Mutating a nanobody against an MliC family protein

The target is an MliC family protein from Morganellaceae: MKVAFPDAKTAVMVYSDEIIVLKEAVAASGARYVGENFQLWSNGKNELNLASISEDDAVKGKVAEDKGRTCKLVK

The starting binder is a nanobody, numbered sequentially along its chain: QVQLVESGGGLVQPRGSLRLSCAASGFTVKNYRMSWYRQAPGKEREMVSTIRVSGGKTNYSDSVKGRFTISRDNAKNTVYLHMNSLKPEDTAVYYCNAGIFSEDPWGQGTQVTVSS

Co-folded model of the target and the binder:
């Protein structure tokens, strides 16, 4: 999985040979991005949490129920 | 307790058809990206097909595109892989996977054998 941040409001992820665009979402801390039923959450370190979020939760601005998996950024 | 159980594999003739089933429990299939993978002897596991949550959008590897169809039955909490025009190179163990990243759930697999 590869992720890039073209600007502060956008994350672009490649997952399973698909390009996924995620947009900034409300967060109490860190940076949260949501799109295509994915949630990416950064805490300002070289780590990202990747989780699945239902369509309904994404629309309502809720955080994903899936606790996700933490990945480290390379470089 | 998230669980996936594949079934429907077997021995089939070339150009034949099979339908694989992936029965899910502990979660609702309509809320997650669902995928089929396969692994042939001596090869790495490869993606076969994916069905997204939004709009039921599907994706297929080039090797199966036009021959295989992924579908979802929300009432039965089950995902299917409809395989048509089967070839000997489709022989593999087929695995179902759900996009629940905290669990990373996989089934035990179901064997598909296409006789040459």
């Amino acid at each position: 999985m590869k992720v890039a941040f073209p600007d502060a409001k956008t994350a672009v992820m490649v997952y399973s040979d698909e390009i996924i665009v995620l947009k900034e979402a409300v967060a109490a801390s860190g940076a949260r991005y949501v799109g295509e039923n994915f949630q990416l959450w950064s805490n300002g370190k070289n780590e990202l949490n990747l989780a699945s979020i239902s369509e309904d939760d994404a629309v309502k601005g809720k955080v994903a129920e899936d606790k996700g998996r933490t990945c480290k950024l390379v470089k | 307790q998230v669980q996936l159980v594949e079934s429907g594999g077997g021995l089939v003739q070339p150009r034949g058809s099979l339908r694989l089933s992936c029965a899910a429990s502990g979660f609702t299939v309509k809320n997650y990206r669902m995928s089929w993978y396969r692994q042939a002897p001596g090869k790495e596991r490869e993606m076969v097909s994916t069905i997204r949550v939004s709009g039921g959008k599907t994706n297929y590897s080039d090797s199966v595109k036009g021959r295989f169809t992924i579908s979802r039955d929300n009432a039965k909490n089950t995902v299917y892989l409809h395989m048509n025009s089967l070839k000997p190179e489709d022989t593999a163990v087929y695995y179902c996977n759900a996009g629940i990243f905290s669990e990373d759930p996989w089934g035990q697999g179901t064997q598909v054998t296409v006789s040459s």

All structures and outcomes here come from computational prediction, with no assay behind them.

Q: Binder Tyr32 rests on target Ser52, binder Arg33 and Arg52 both form salt bridges to target Glu18, and binder Ser102 hydrogen-bonds to target Asp66. Is combining Tyr32 to Leu, Arg33 to Leu, Arg52 to Thr and Ser102 to Ala predicted to be deleterious to binding?

A: Yes, deleterious, so the starting design remains the baseline. The variant cannot be placed reliably on the target. Removing two positive charges from an acidic patch is a plausible cause, though no mutation is isolated.

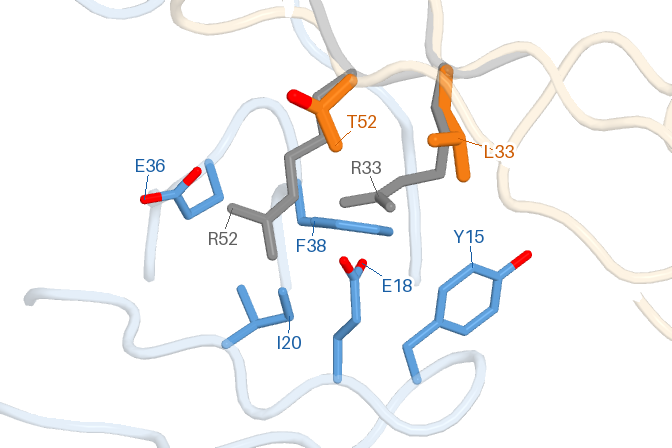
Arg33 to Leu and Arg52 to Thr, laid onto the earlier pose near target Glu18, Glu36 and Phe38, with old side chains gray, new ones orange and target residues blue. These views use one predicted model apiece and draw its polar contacts as dashes; the discussion ignores those that don't recur across predictions.

Q: Binder Phe101, in CDR3, nestles among target Tyr15, Phe38 and Leu50, with binder Ser102 beside target Asp66. Binder Val53 touches target Asn37, while binder Asn31 has no lasting contact. Would Asn31 to Leu, Val53 to Trp, Phe101 to Asp and Ser102 to Phe together be a predicted upgrade?

A: No, a downgrade, again without a dependable pose. Burying a charged aspartate in a hydrophobic pocket is probably costly, but the other mutations may contribute.

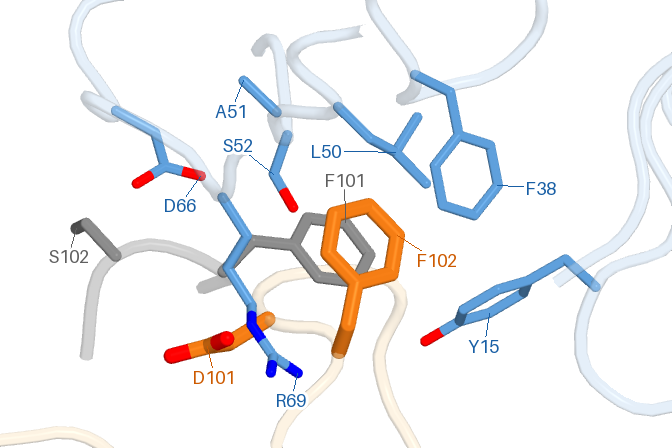
Phe101 to Asp and Ser102 to Phe, with target Tyr15, Phe38, Leu50 and Asp66.

Q: Binder Tyr32 lies against target Ser52, binder Arg33 pairs with target Glu18, binder Arg52 with target Glu18 and Glu36, and binder Ser54 hydrogen-bonds to target Glu55. How is predicted binding affected by Tyr32 to Arg, Arg33 to Gln, Arg52 to Lys and Ser54 to Ile?

A: Negatively, and the binder's position becomes uncertain. The set loses no positive charge overall, which suggests that the placement and shape of side chains also matter.

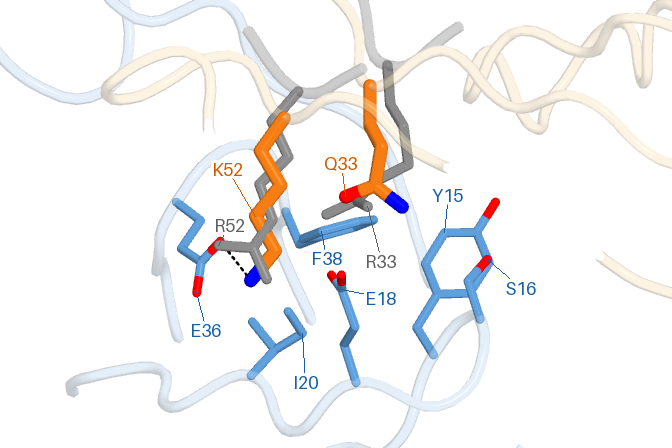
Arg33 to Gln and Arg52 to Lys, with target Glu18, Glu36 and Phe38.

Q: Binder Ser54, in CDR2, hydrogen-bonds to target Glu55. Is the prediction for Ser54 to His alone better, worse or a tie?

A: A tie, and the baseline keeps serine. Histidine only grazes target Glu36, Asn37 and Glu55, so the original hydrogen bond appears dispensable.

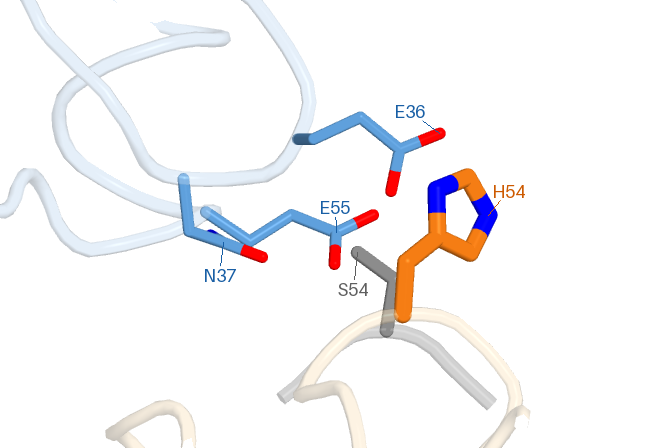
Ser54 to His, with target Glu36, Asn37 and Glu55.

Q: Binder Val53, also in CDR2, leans on target Asn37. Does Val53 to Ser reduce predicted affinity?

A: No, it raises it, and this variant becomes the baseline. Ser53 hydrogen-bonds to target Asn37 and to the backbone of target Glu55, although binder Ser54 loses its bond to Glu55. A small, polar residue seems to suit this polar spot better than a branched hydrocarbon.

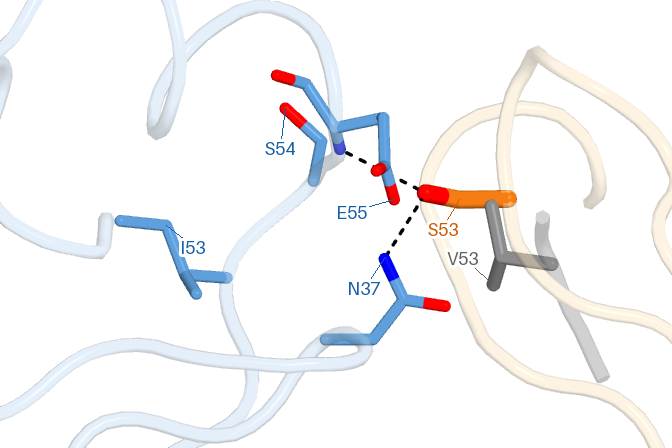
Val53 to Ser, with target Asn37 and Glu55.

Q: Binder Ser53 bonds to target Asn37 and Glu55, and the backbone of binder Gly99 to target Ser52. Binder Lys30 and Lys57 make no stable contact. Is the set Lys30 to Ser, Ser53 to Ala, Lys57 to Arg and Gly99 to Asn predicted to be deleterious?

A: No, it is neutral, and the baseline stands. Ala53 loses the hydrogen bonds, Arg57 brushes target Glu36, Ser30 stays unengaged and Asn99 keeps the backbone bond. Smallness at position 53 may count as much as hydrogen bonding, or the mutations may offset one another.

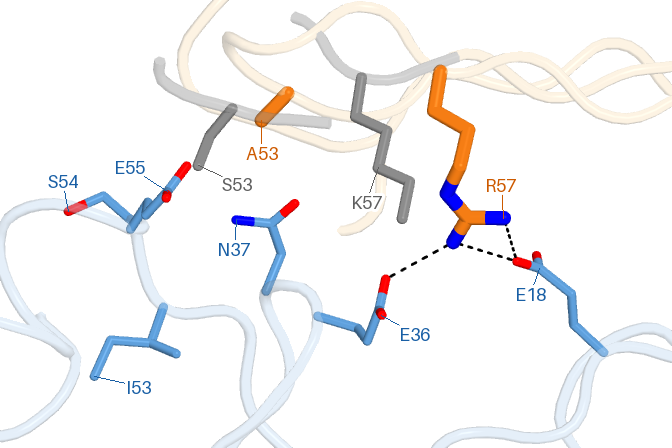
Ser53 to Ala and Lys57 to Arg, with target Glu36, Asn37 and Glu55.

Q: Binder Gly99, in CDR3, offers only its backbone hydrogen bond to target Ser52. Suppose someone swaps in Gly99 to Val. Is that an upgrade for predicted binding?

A: Yes, an upgrade, and Val99 joins Ser53 in the baseline. Valine preserves the bond and settles against target Tyr15, probably filling hydrophobic space that glycine leaves empty.

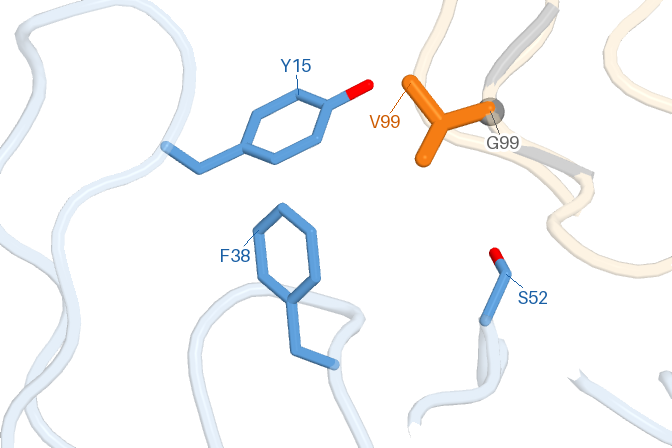
Gly99 to Val, with target Tyr15, Phe38 and Ser52.

Q: Binder Ser53 bonds to target Asn37 and Glu55, and binder Ser54 now to target Asp56. Binder Gly55 skims target Glu55, and binder Ile100 skims target Ser52 and Asp66. What do Ser53 to Lys, Ser54 to Ala, Gly55 to Met and Ile100 to Leu do to predicted binding?

A: They weaken it greatly and are dropped. Lys53 gains a salt bridge to target Glu36, Ala54 a backbone bond to target Glu55, and Leu100 contact with target Asp66. However, the Ser53 bonds vanish, as does one between binder framework Tyr37 and target Ser16. Longer side chains may distort CDR2, though no single mutation can be blamed.

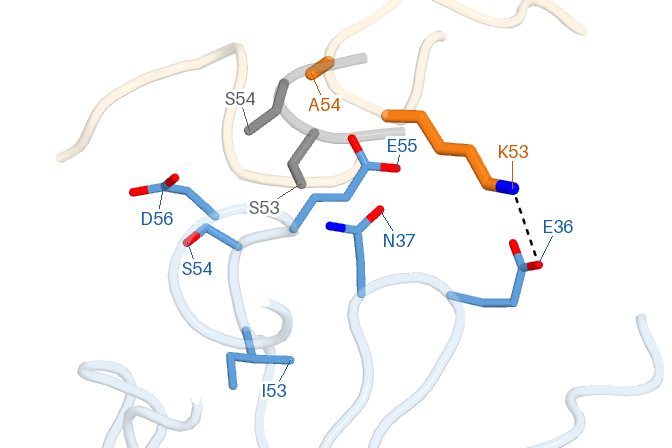
Ser53 to Lys and Ser54 to Ala, with target Glu36, Asn37, Glu55 and Asp56.

Q: Binder Lys30, in CDR1, only just reaches target Asp56. Which tag fits the prediction for Lys30 to Arg: better, worse or tie?

A: Tie, leaving the baseline unchanged. Arginine forms a salt bridge with target Asp56, while binder Phe101 loses a backbone bond to target Arg69. The bridge may add little because water competes for charges at an interface's edge.

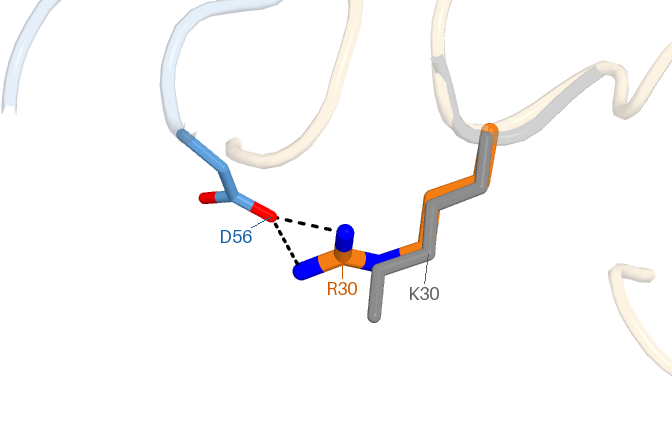
Lys30 to Arg, with target Asp56.

Q: Binder Ser102 hydrogen-bonds to target Asp66 through both backbone and side chain. Does Ser102 to Met lower the expected affinity?

A: Yes, sharply, and no trustworthy pose emerges. Methionine lacks the hydroxyl and is much longer, so it may crowd the target loop from Asp66 to Gly68.

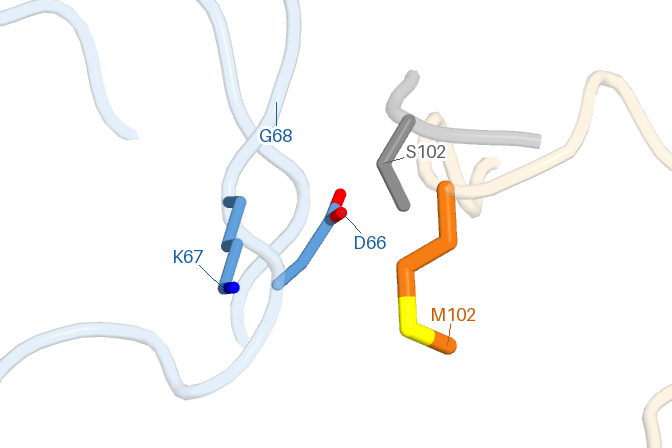
Ser102 to Met, with target Asp66, Lys67 and Gly68.

Q: Binder Arg33, in CDR1, currently forms salt bridges with target Glu18 and Glu36, bonds to the Glu36 backbone and lies against target Asn37 and Phe38. Is Arg33 to Ser deleterious to modelled binding?

A: Yes, severely. Serine retains only a glancing contact with target Asn37, and binder Tyr37 loses its bond to target Ser16. Arginine's reach and charge both seem needed, consistent with the earlier sets containing leucine or glutamine here.

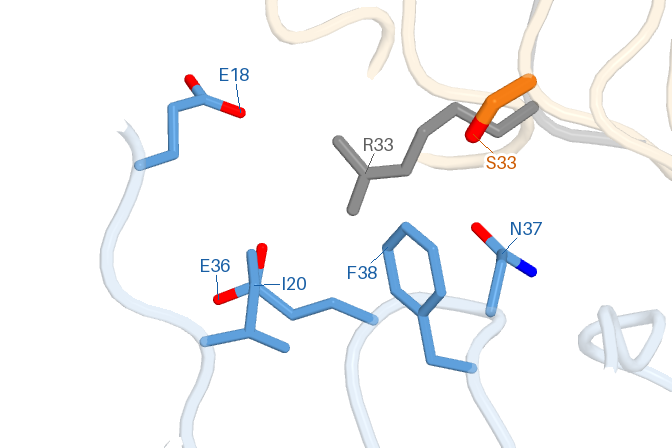
Arg33 to Ser, with target Glu18, Glu36, Asn37 and Phe38.

Q: Binder Asp104, in CDR3, forms a salt bridge with target Arg69 in the starting design but hardly meets it in the baseline. Would Asp104 to Gln be a predicted upgrade?

A: No, a downgrade. Glutamine touches target Arg69 just as lightly, so the local contacts do not explain the result. The negative charge may help from a distance.

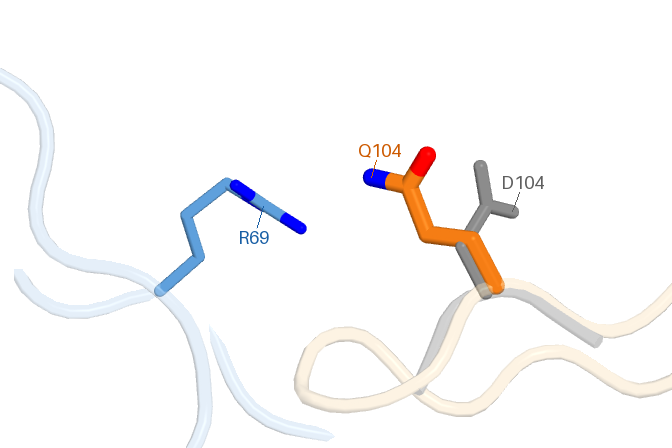
Asp104 to Gln, with target Arg69.

Q: Binder Val99 presses on target Tyr15 and makes a backbone bond to target Ser52. How is predicted binding affected by Val99 to Ser?

A: Very negatively, so valine stays. Serine keeps the backbone bond but leaves target Tyr15. Together with the gain over glycine, this points to nonpolar packing as valine's contribution.

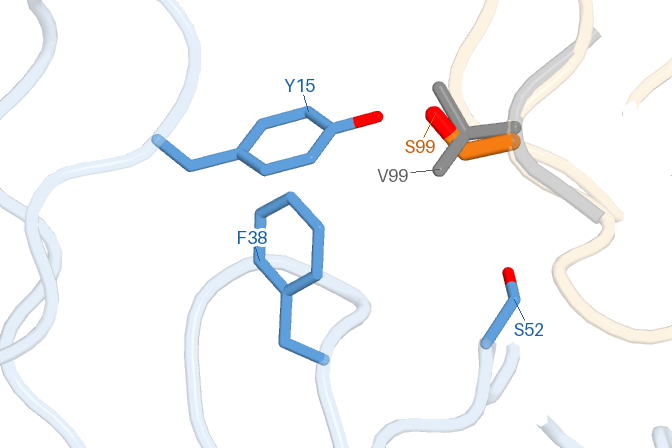
Val99 to Ser, with target Tyr15, Phe38 and Ser52.

Q: Binder Arg52, in CDR2, lies along target Glu36 and forms a salt bridge with it. Is Arg52 to Tyr predicted to be better, worse or a tie?

A: A tie, and arginine is retained. Tyrosine hydrogen-bonds to target Glu18 instead, while binder Tyr37 loses its bond to target Ser16. Positive charge seems optional here if another long side chain can reach the acidic patch.

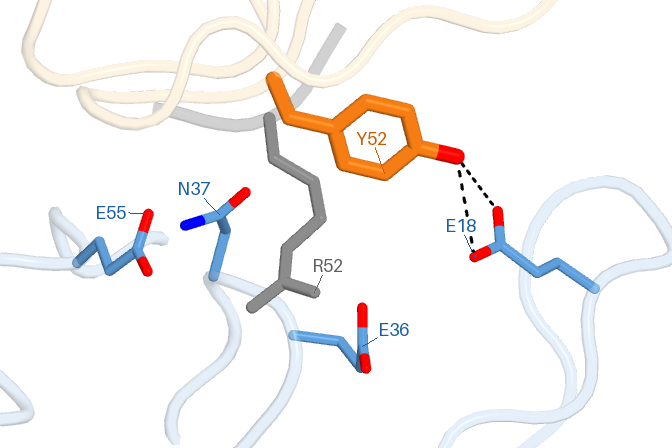
Arg52 to Tyr, with target Glu18 and Glu36.

Q: Binder Lys30 grazes target Asp56, binder Phe101 fills the pocket around target Tyr15, Phe38 and Leu50, binder Ser102 bonds to target Asp66, and binder Glu103 has no regular partner. Do Lys30 to Arg, Phe101 to Ile, Ser102 to Ala and Glu103 to Tyr together reduce predicted affinity?

A: No, they raise it, and all four enter the baseline. Arg30 pairs with target Asp56, Ile101 remains in the pocket, and binder Val99 now reaches target Phe38. Ala102 keeps the backbone bond to target Asp66 and touches target Gly68, while Tyr103 finds no lasting contact. Since Arg30 ties on its own, a snugger CDR3 may be responsible, but the credit cannot be divided. Alanine's acceptability also suggests that methionine's problem at 102 is bulk.

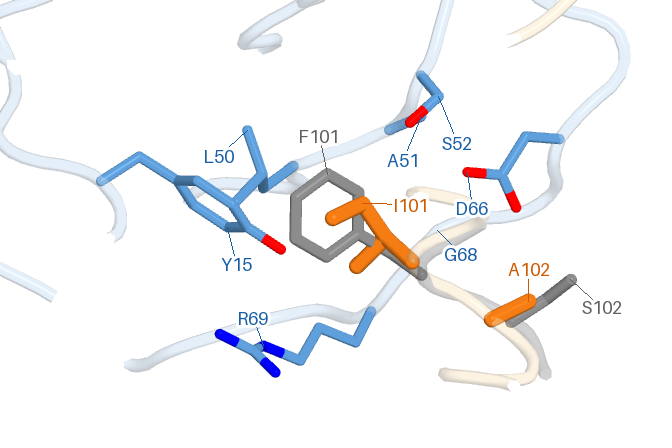
Phe101 to Ile and Ser102 to Ala, with target Tyr15, Leu50, Asp66 and Gly68.

Q: Binder Gly56, in CDR2, lightly touches target Glu55. Is Gly56 to Lys expected to be deleterious to binding?

A: Yes, deleterious, so glycine stays. Lysine finds no steady partner, and binder Ser53 and Ser54 gain bonds to target Glu55, so the contacts do not account for the loss. The loop may need glycine's backbone flexibility.

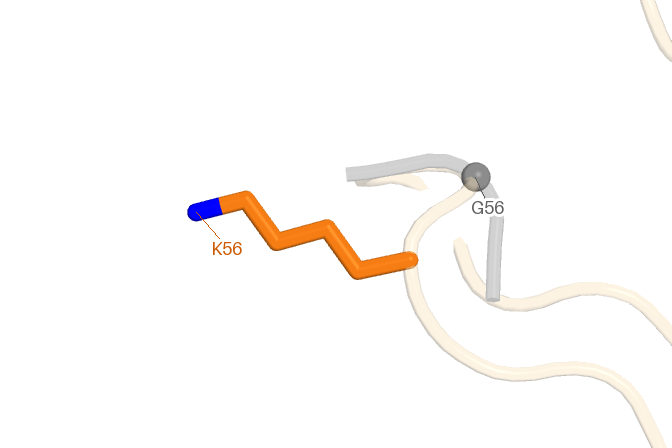
Gly56 to Lys, with no target residue near enough to be drawn.

The best design carries Lys30 to Arg, Val53 to Ser, Gly99 to Val, Phe101 to Ile, Ser102 to Ala and Glu103 to Tyr. It has a confidently modelled interface and is predicted to bind far better than the start: QVQLVESGGGLVQPRGSLRLSCAASGFTVRNYRMSWYRQAPGKEREMVSTIRSSGGKTNYSDSVKGRFTISRDNAKNTVYLHMNSLKPEDTAVYYCNAVIIAYDPWGQGTQVTVSS

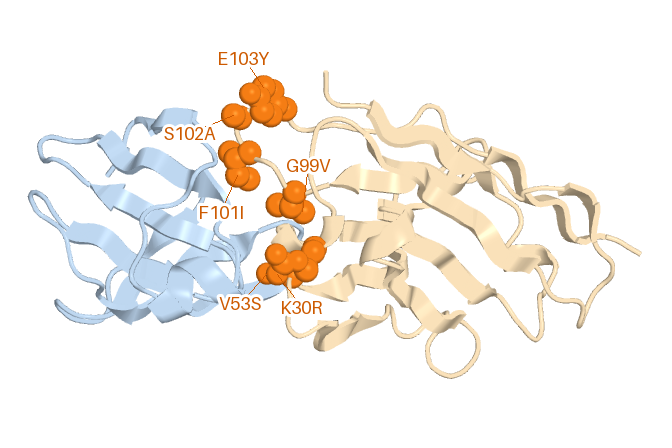
The final complex, with the target pale blue, the binder pale orange and side chains that differ from the start as orange spheres.

Against this target, the predictions favor nonpolar side chains at binder positions 99 and 101, such as valine and isoleucine, covering target Tyr15, Phe38 and Leu50 while their backbones bond to target Ser52 and Asp66. They favor arginine at binder 33 for the acidic patch of target Glu18 and Glu36, and small residues at binder 53, beside target Asn37, and 102, beside target Asp66. Binder Gly56 and Asp104 are worth keeping despite their slight contacts, whereas binder positions 30, 52 and 54 allow some variation.

The predictions discourage shortening binder Arg33, putting serine at 99 or adding bulk at 102. Charge at 101 and large residues at 53 also look unfavorable, though they appear only alongside other mutations. An extra salt bridge alone is no assurance of stronger predicted binding.